Sequence variants of a nanobody designed against glutaredoxin 1

The target is glutaredoxin 1 from Pseudomonadota, a member of a family of small thiol-disulfide oxidoreductases. The site is a mostly helical surface bordered by loops, and the binder is a nanobody (VHH) of 118 residues.

Target sequence: MKVIRWILGRLIILLDFMFSPKPILRDKTSQDLVNTITNRYKLYQYYACPFCVKVRRFLRKESINIEFIDAKDEFHKKDLTQNGGMLKVPCLRVGSKKNQVKWIYESNEIINFISKEIKSI

Starting binder sequence: QVQLQESGGGLVQAGGSLRLSCTTSGFTDGLDILSWFRQAPGEEREFVGRIFIDDGDTRYADSVKGRFTISRDNAKNTFYLQMNSLKTEDTAVYYCAAYDQEDSRLYWGQGTQVTVSS

Both chains are numbered sequentially, without an antibody numbering scheme. All structures are predicted, and every outcome comes from comparing computed interfaces rather than from measurement.

On the target, the site runs along a helix from Lys28 to Asn39, takes in the adjoining Arg40, and extends to the C-terminal residues around Glu117 and Ser120. In the starting design, binder framework residues Phe37, Glu44, Arg45, Phe47 and Trp108 cover the beginning of that helix. Of the binder's three variable loops, CDR1 meets target Thr36, CDR2 reaches target Asn39 and Arg40, and CDR3 spans target Leu33, Ile37 and the C-terminal segment. Each design below mutates the current lead, meaning the best binder so far, and is compared with it.

1. S104D changes a CDR3 serine of the starting design that hydrogen-bonds to target Glu117 and, through its backbone, to target Ser120. Under S104D, predicted affinity for the target goes down. The variant has no reliable pose, so its contacts are unknown, but a carboxylate beside target Glu117 would probably be repelled.

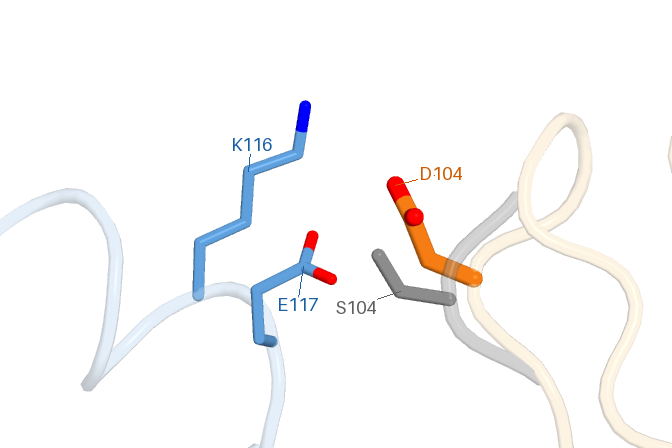
S104D is laid onto the earlier pose near target Lys116 and Glu117, with the old side chain gray, the new one orange and target residues blue. Throughout, dashed lines are the polar contacts of just the one model drawn; the discussion ignores those that don't recur across predictions.

2. D54S replaces a CDR2 aspartate that forms a salt bridge with target Arg40. The modelled interaction between the target and the D54S variant suffers. The binder cannot be placed with confidence, which suggests that the starting design relies on this charge pair.

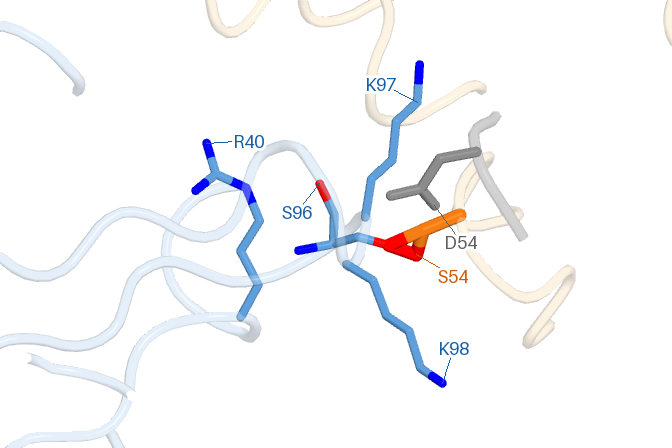
D54S is shown with target Arg40, Ser96, Lys97 and Lys98.

3. Q101S shortens a CDR3 glutamine that only grazes target Val94, Lys102 and Glu117. On this prediction, Q101S would make binding stronger, and the variant becomes the current lead. The serine keeps just a faint contact with target Glu117. No new interaction explains the gain, although a small side chain may be easier to accommodate at this edge of the site.

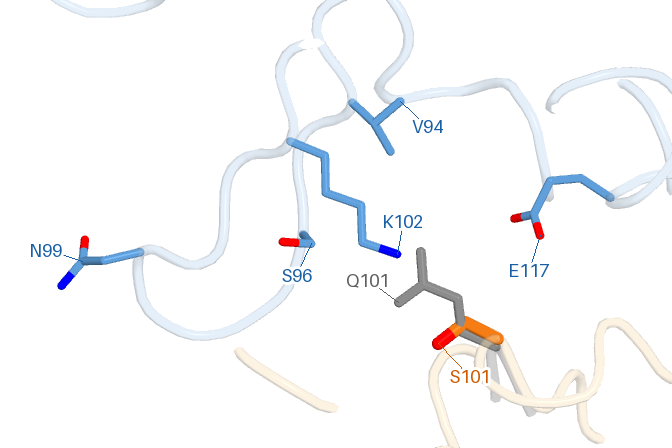
Q101S is shown with nearby target residues, including Val94, Lys102 and Glu117.

4. I33S alters a CDR1 isoleucine that rests against target Thr36. I33S is a predicted loss for binding. The serine hardly reaches that threonine, and the pose shifts: binder Arg45 gains a salt bridge with target Asp32, while binder Phe37 leaves target Thr29 and Leu33. The isoleucine's nonpolar bulk probably helps seat the binder on the helix.

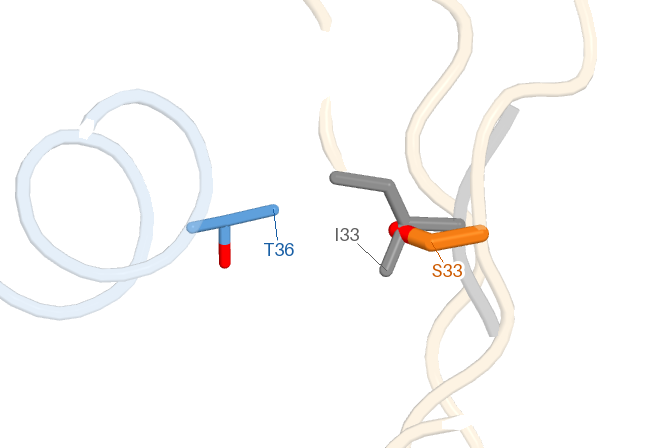
I33S is shown beside target Thr36, with the old binder laid onto the new pose.

5. D55Q puts a neutral amide in place of a CDR2 aspartate that pairs with target Arg40. If D55Q is applied to the binder, binding is expected to go down sharply. No dependable pose emerges. Glutamine can hydrogen-bond but cannot form a salt bridge, so the missing charge is the likely cause.

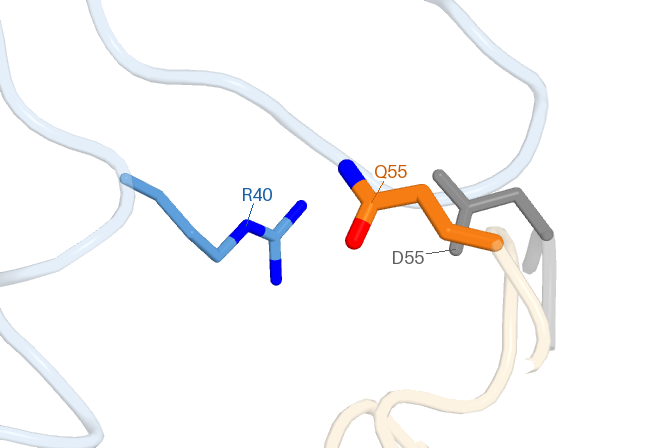
D55Q is shown beside target Arg40.

6. D103E/L106F changes two CDR3 residues: Asp103 has no stable target contact, and Leu106 lies against target Leu33 and Ile121. Under D103E/L106F, predicted affinity goes up greatly, and both mutations join Q101S in the current lead. Binder Glu103 also lacks a stable contact, whereas Phe106 covers target Leu33, Thr36, Ile37 and Ile121. Elsewhere, target Arg40 gains a salt bridge with binder Asp32 and loses the one with binder Asp55. Fuller coverage of a largely nonpolar patch by the ring is a plausible reason, but the two mutations are not tested apart.

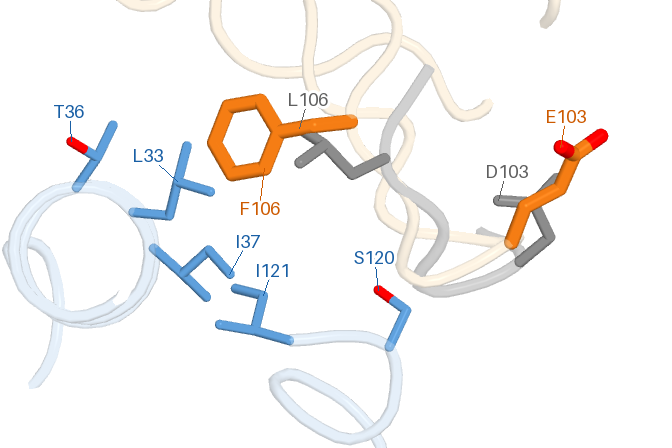
D103E/L106F is shown with target Leu33, Thr36, Ile37, Ser120 and Ile121.

7. S101Y places an aromatic ring where the serine lightly brushes target Glu117. The computed interaction between the target and the S101Y variant suffers. The tyrosine lies against target Lys97, and binder Phe52 and Tyr99 gain contacts with target Asn39 and Glu117, respectively. These additions do not explain the decline, which nevertheless fits a preference for a small residue here.

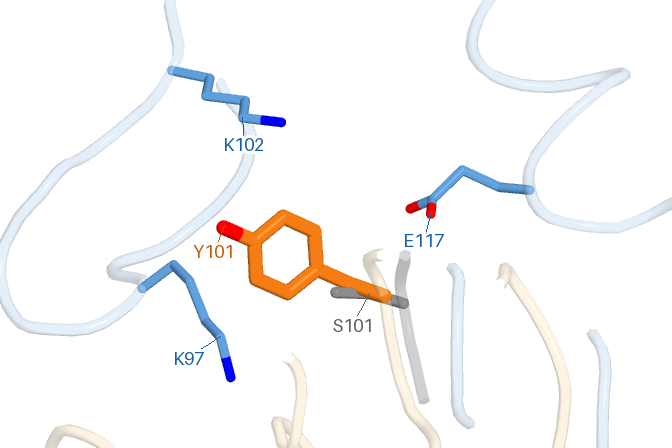
S101Y is shown with target Lys97, Lys102 and Glu117.

8. D54S is made again, now where the aspartate both pairs with target Arg40 and hydrogen-bonds to target Ser96. On this prediction, D54S would make binding about the same, and it is not carried forward. The serine only skims target Ser96 and Lys98. Unlike in design 2, the current lead has binder Asp32 paired with target Arg40, which may make the acid at position 54 dispensable.

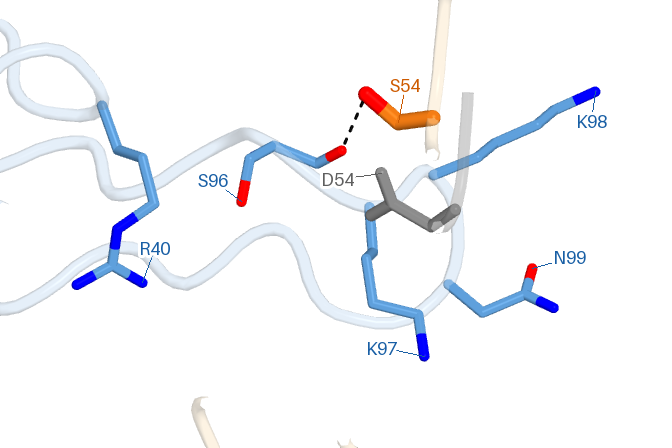
D54S is shown with target Arg40 and the target stretch from Ser96 to Asn99.

9. F52E substitutes an acid for a CDR2 phenylalanine that lies against target Arg40. F52E is roughly binding-neutral in the model, and the current lead stands. The glutamate still contacts that arginine, as binder Ile33 now does, but the salt bridge from binder Asp54 disappears. These changes may offset each other.

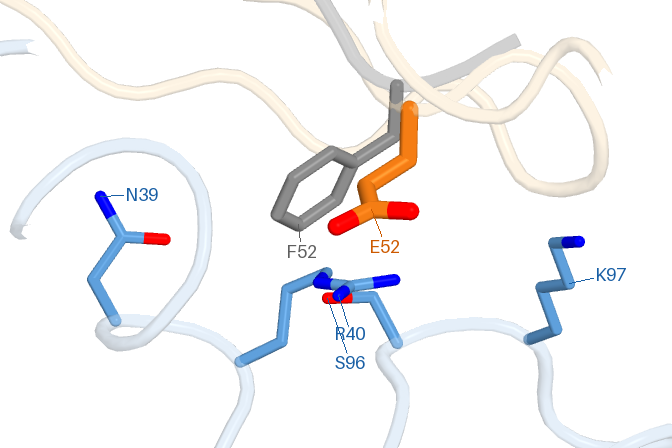
F52E is shown with target Asn39, Arg40, Ser96 and Lys97.

10. R59S shortens a CDR2 arginine that leans on target Asn39. If R59S is applied to the binder, binding is predicted to go down. The serine makes no lasting target contact, although binder Arg50 now packs against the asparagine. The loss may reflect the missing length, the missing positive charge, or both.

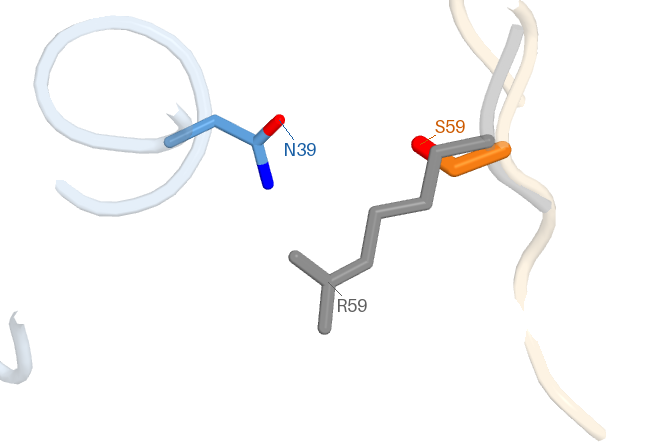
R59S is shown beside target Asn39.

11. D29E/Y99L alters CDR1 Asp29, which has no stable target contact, and CDR3 Tyr99, which sits against target Ile37 and hydrogen-bonds to the backbone of target Glu117. Under D29E/Y99L, predicted affinity falls steeply. The pose is too uncertain to assign contacts. Leucine lacks both the ring and the hydroxyl, making Y99L the likelier cause, though D29E may contribute.

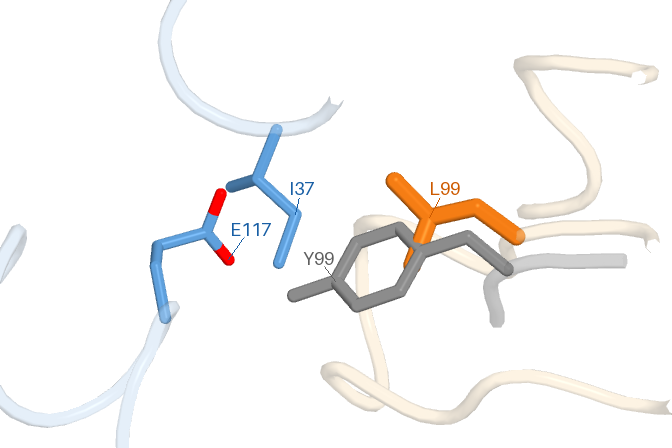
Y99L is shown with target Ile37 and Glu117.

12. R59S/Y99H changes the arginine next to target Asn39 together with the tyrosine that links target Ile37 and Glu117. The modelled interaction between the target and this variant suffers severely. The serine scarcely reaches target Asn39, and the histidine stays on target Ile37 without the hydrogen bond to target Glu117. Binder Asp32 also loses target Arg40, and binder Phe106 loses target Ile121. The drop exceeds that of R59S alone, suggesting an added cost from Y99H.

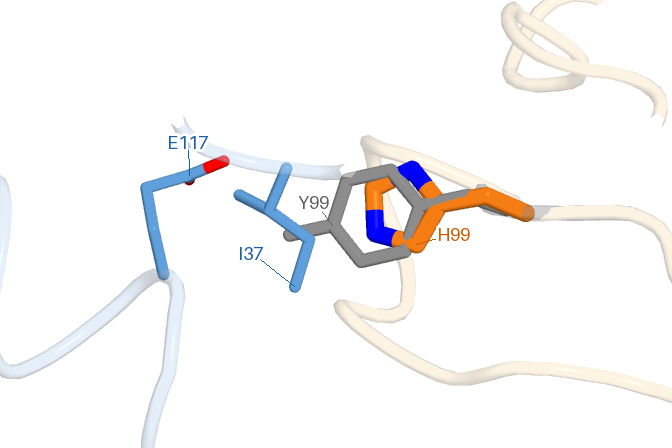
Y99H is shown with target Ile37 and Glu117.

13. R59K exchanges the arginine resting on target Asn39 for another long, basic residue. On this prediction, R59K would make binding little different, and the current lead keeps arginine. The lysine has only marginal contact with the asparagine. Since serine fares worse, charge or length appears to matter more here than close packing.

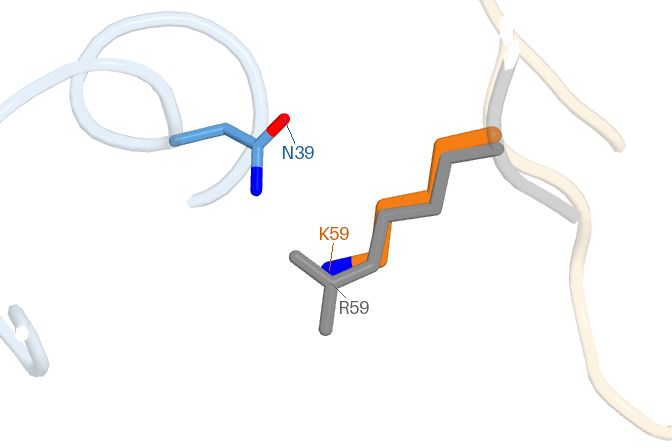
R59K is shown beside target Asn39.

14. F52Y/S101I adds a hydroxyl to the ring lying against target Arg40 and enlarges the serine that grazes target Glu117. F52Y/S101I is a computed loss for binding. The tyrosine keeps its packing and adds a hydrogen bond to target Asn39, while the isoleucine meets target Lys97. However, binder Tyr99 and Ser104 lose their hydrogen bonds to the target backbone at Glu117 and Lys116. Bulk at position 101 may disturb CDR3, although neither mutation is isolated.

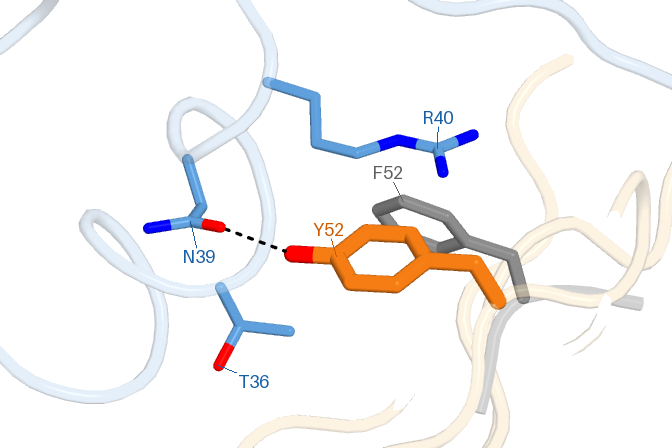
F52Y is shown with target Thr36, Asn39 and Arg40.

15. F106Y adds a hydroxyl to the ring covering target Leu33, Thr36, Ile37 and Ile121. If F106Y is applied to the binder, binding is expected to stay about flat, so phenylalanine is retained. The tyrosine keeps this packing except at target Thr36 and hydrogen-bonds to the backbone of target Leu33. Other contacts rearrange, with binder Asp32 gaining a salt bridge to target Lys97 and binder Asp54 losing its bridge to target Arg40. Either ring seems to suit the patch.

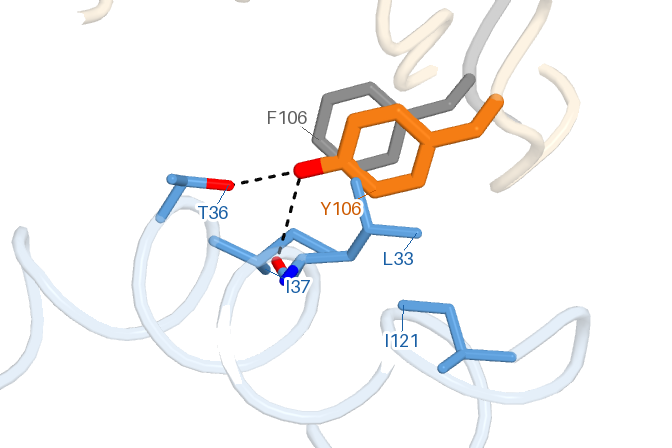
F106Y is shown with target Leu33, Thr36, Ile37 and Ile121.

16. S104D is made again, now where the serine hydrogen-bonds to the backbone of target Lys116, touches target Glu117 and Lys119, and bonds through its own backbone to target Ser120. Under S104D, predicted affinity goes down. The aspartate keeps the bond to target Ser120 but loses that to target Lys116, and its charge sits close to target Glu117. This supports the repulsion inferred in design 1.

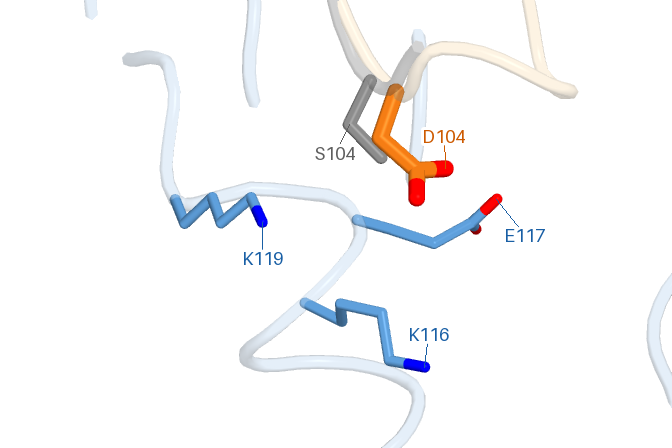
S104D is shown with target Lys116, Glu117 and Lys119.

17. R105F/F106L replaces a CDR3 arginine that just brushes target Ser120 and restores leucine where the ring covers target Leu33, Thr36, Ile37 and Ile121. The predicted interaction between the target and this variant suffers greatly. Binder Phe105 packs against target Ser120, and Leu106 forms a backbone hydrogen bond to it but no longer covers target Thr36 and Ile37. Because binder Glu103 remains, the result fits an important role for the ring at 106, though R105F may carry its own penalty.

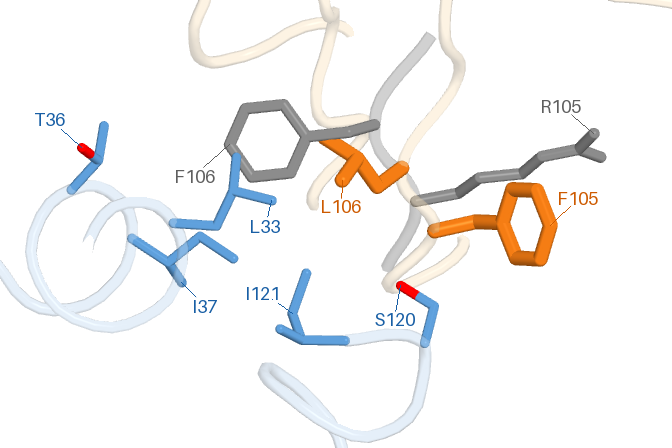
R105F/F106L is shown with target Leu33, Thr36, Ile37, Ser120 and Ile121.

18. D32E/S101T lengthens the binder's CDR1 aspartate that pairs with target Arg40 and adds a methyl group to the serine near target Glu117. On this prediction, D32E/S101T would make binding weaker. The glutamate finds no stable partner, binder Asp55 pairs with the arginine instead, and the threonine still only grazes target Glu117. CDR3 also loses contacts with target Lys116 and Ile121. The salt bridge from position 32 may need aspartate's shorter reach, but either mutation could account for the loss.

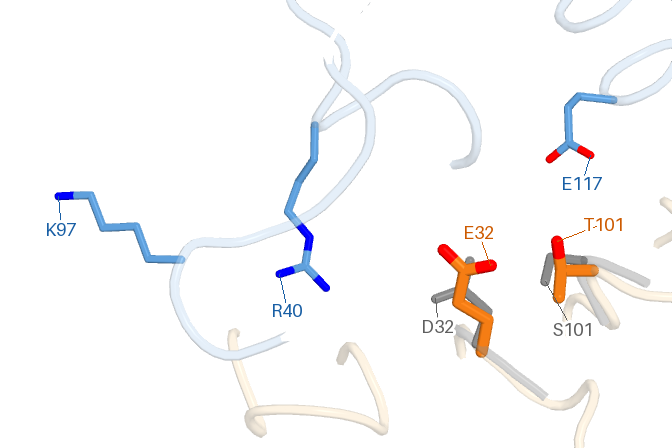
D32E/S101T is shown with target Arg40, Lys97 and Glu117.

19. Y99H, now on its own, replaces the tyrosine that contacts target Ile37 and the backbone of target Glu117. Y99H is a predicted loss for binding. The histidine keeps the packing but not the hydrogen bond, and binder Asp32 and Phe106 again lose target Arg40 and Ile121, respectively. Histidine is probably too short to stand in for the tyrosine hydroxyl. The loss is milder than in design 12, consistent with both mutations contributing there.

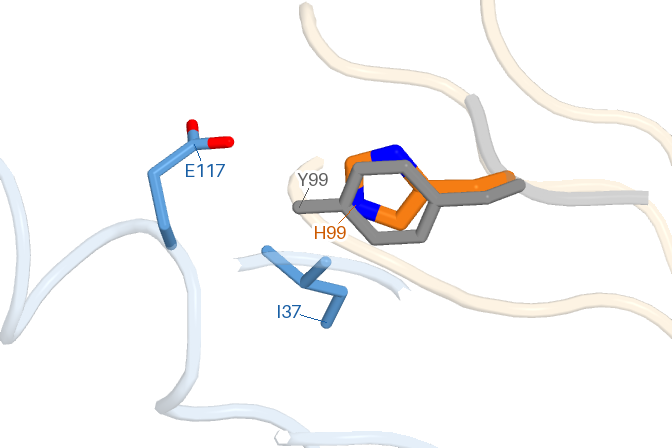
Y99H is shown near target Ile37 and Glu117.

The best design overall is design 6, which carries Q101S/D103E/L106F relative to the start. It is predicted to bind far better than the starting design, and its interface is modelled with moderate confidence.

Final binder sequence: QVQLQESGGGLVQAGGSLRLSCTTSGFTDGLDILSWFRQAPGEEREFVGRIFIDDGDTRYADSVKGRFTISRDNAKNTFYLQMNSLKTEDTAVYYCAAYDSEESRFYWGQGTQVTVSS

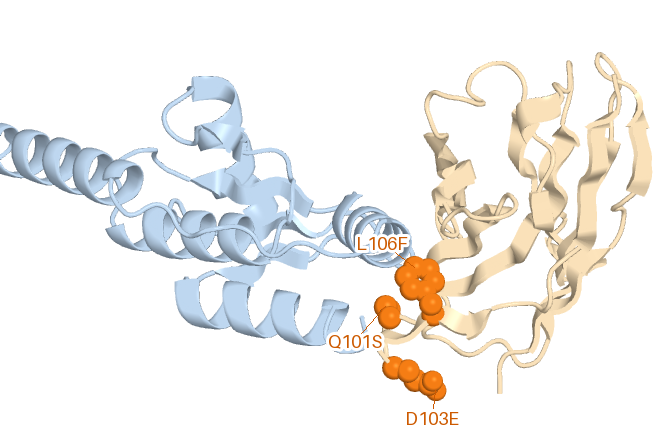
The final complex is shown with the target pale blue, the binder pale orange and the side chains of Q101S/D103E/L106F as orange spheres.

The predictions favor a binder whose CDR3 covers the nonpolar patch at target Leu33, Ile37 and Ile121 while hydrogen-bonding to the target's C-terminal backbone. Phenylalanine and tyrosine serve about equally at binder position 106, although the advantage over leucine is seen only in paired mutations. Position 99 favors tyrosine, which combines packing with a far-reaching hydroxyl. Position 104 favors serine over an acid next to target Glu117, and position 101 does best with serine, even though larger residues add contacts. Along the helix, binder Ile33 supplies nonpolar bulk against target Thr36, while the framework contacts remain untested by mutation.

Around target Arg40, the predictions favor well-placed aspartates. Binder Asp54 and Asp55 matter in the earlier leads, and Asp54 becomes replaceable once binder Asp32 pairs with the arginine. Nearby, binder position 52 tolerates glutamate, and position 59 favors a long, basic side chain. On these predictions, the changes to avoid are serine at 33 or 59, bulk at 101, negative charge at 104, a shorter residue at 99, and removal of an acid facing target Arg40 without checking that the remaining ones compensate.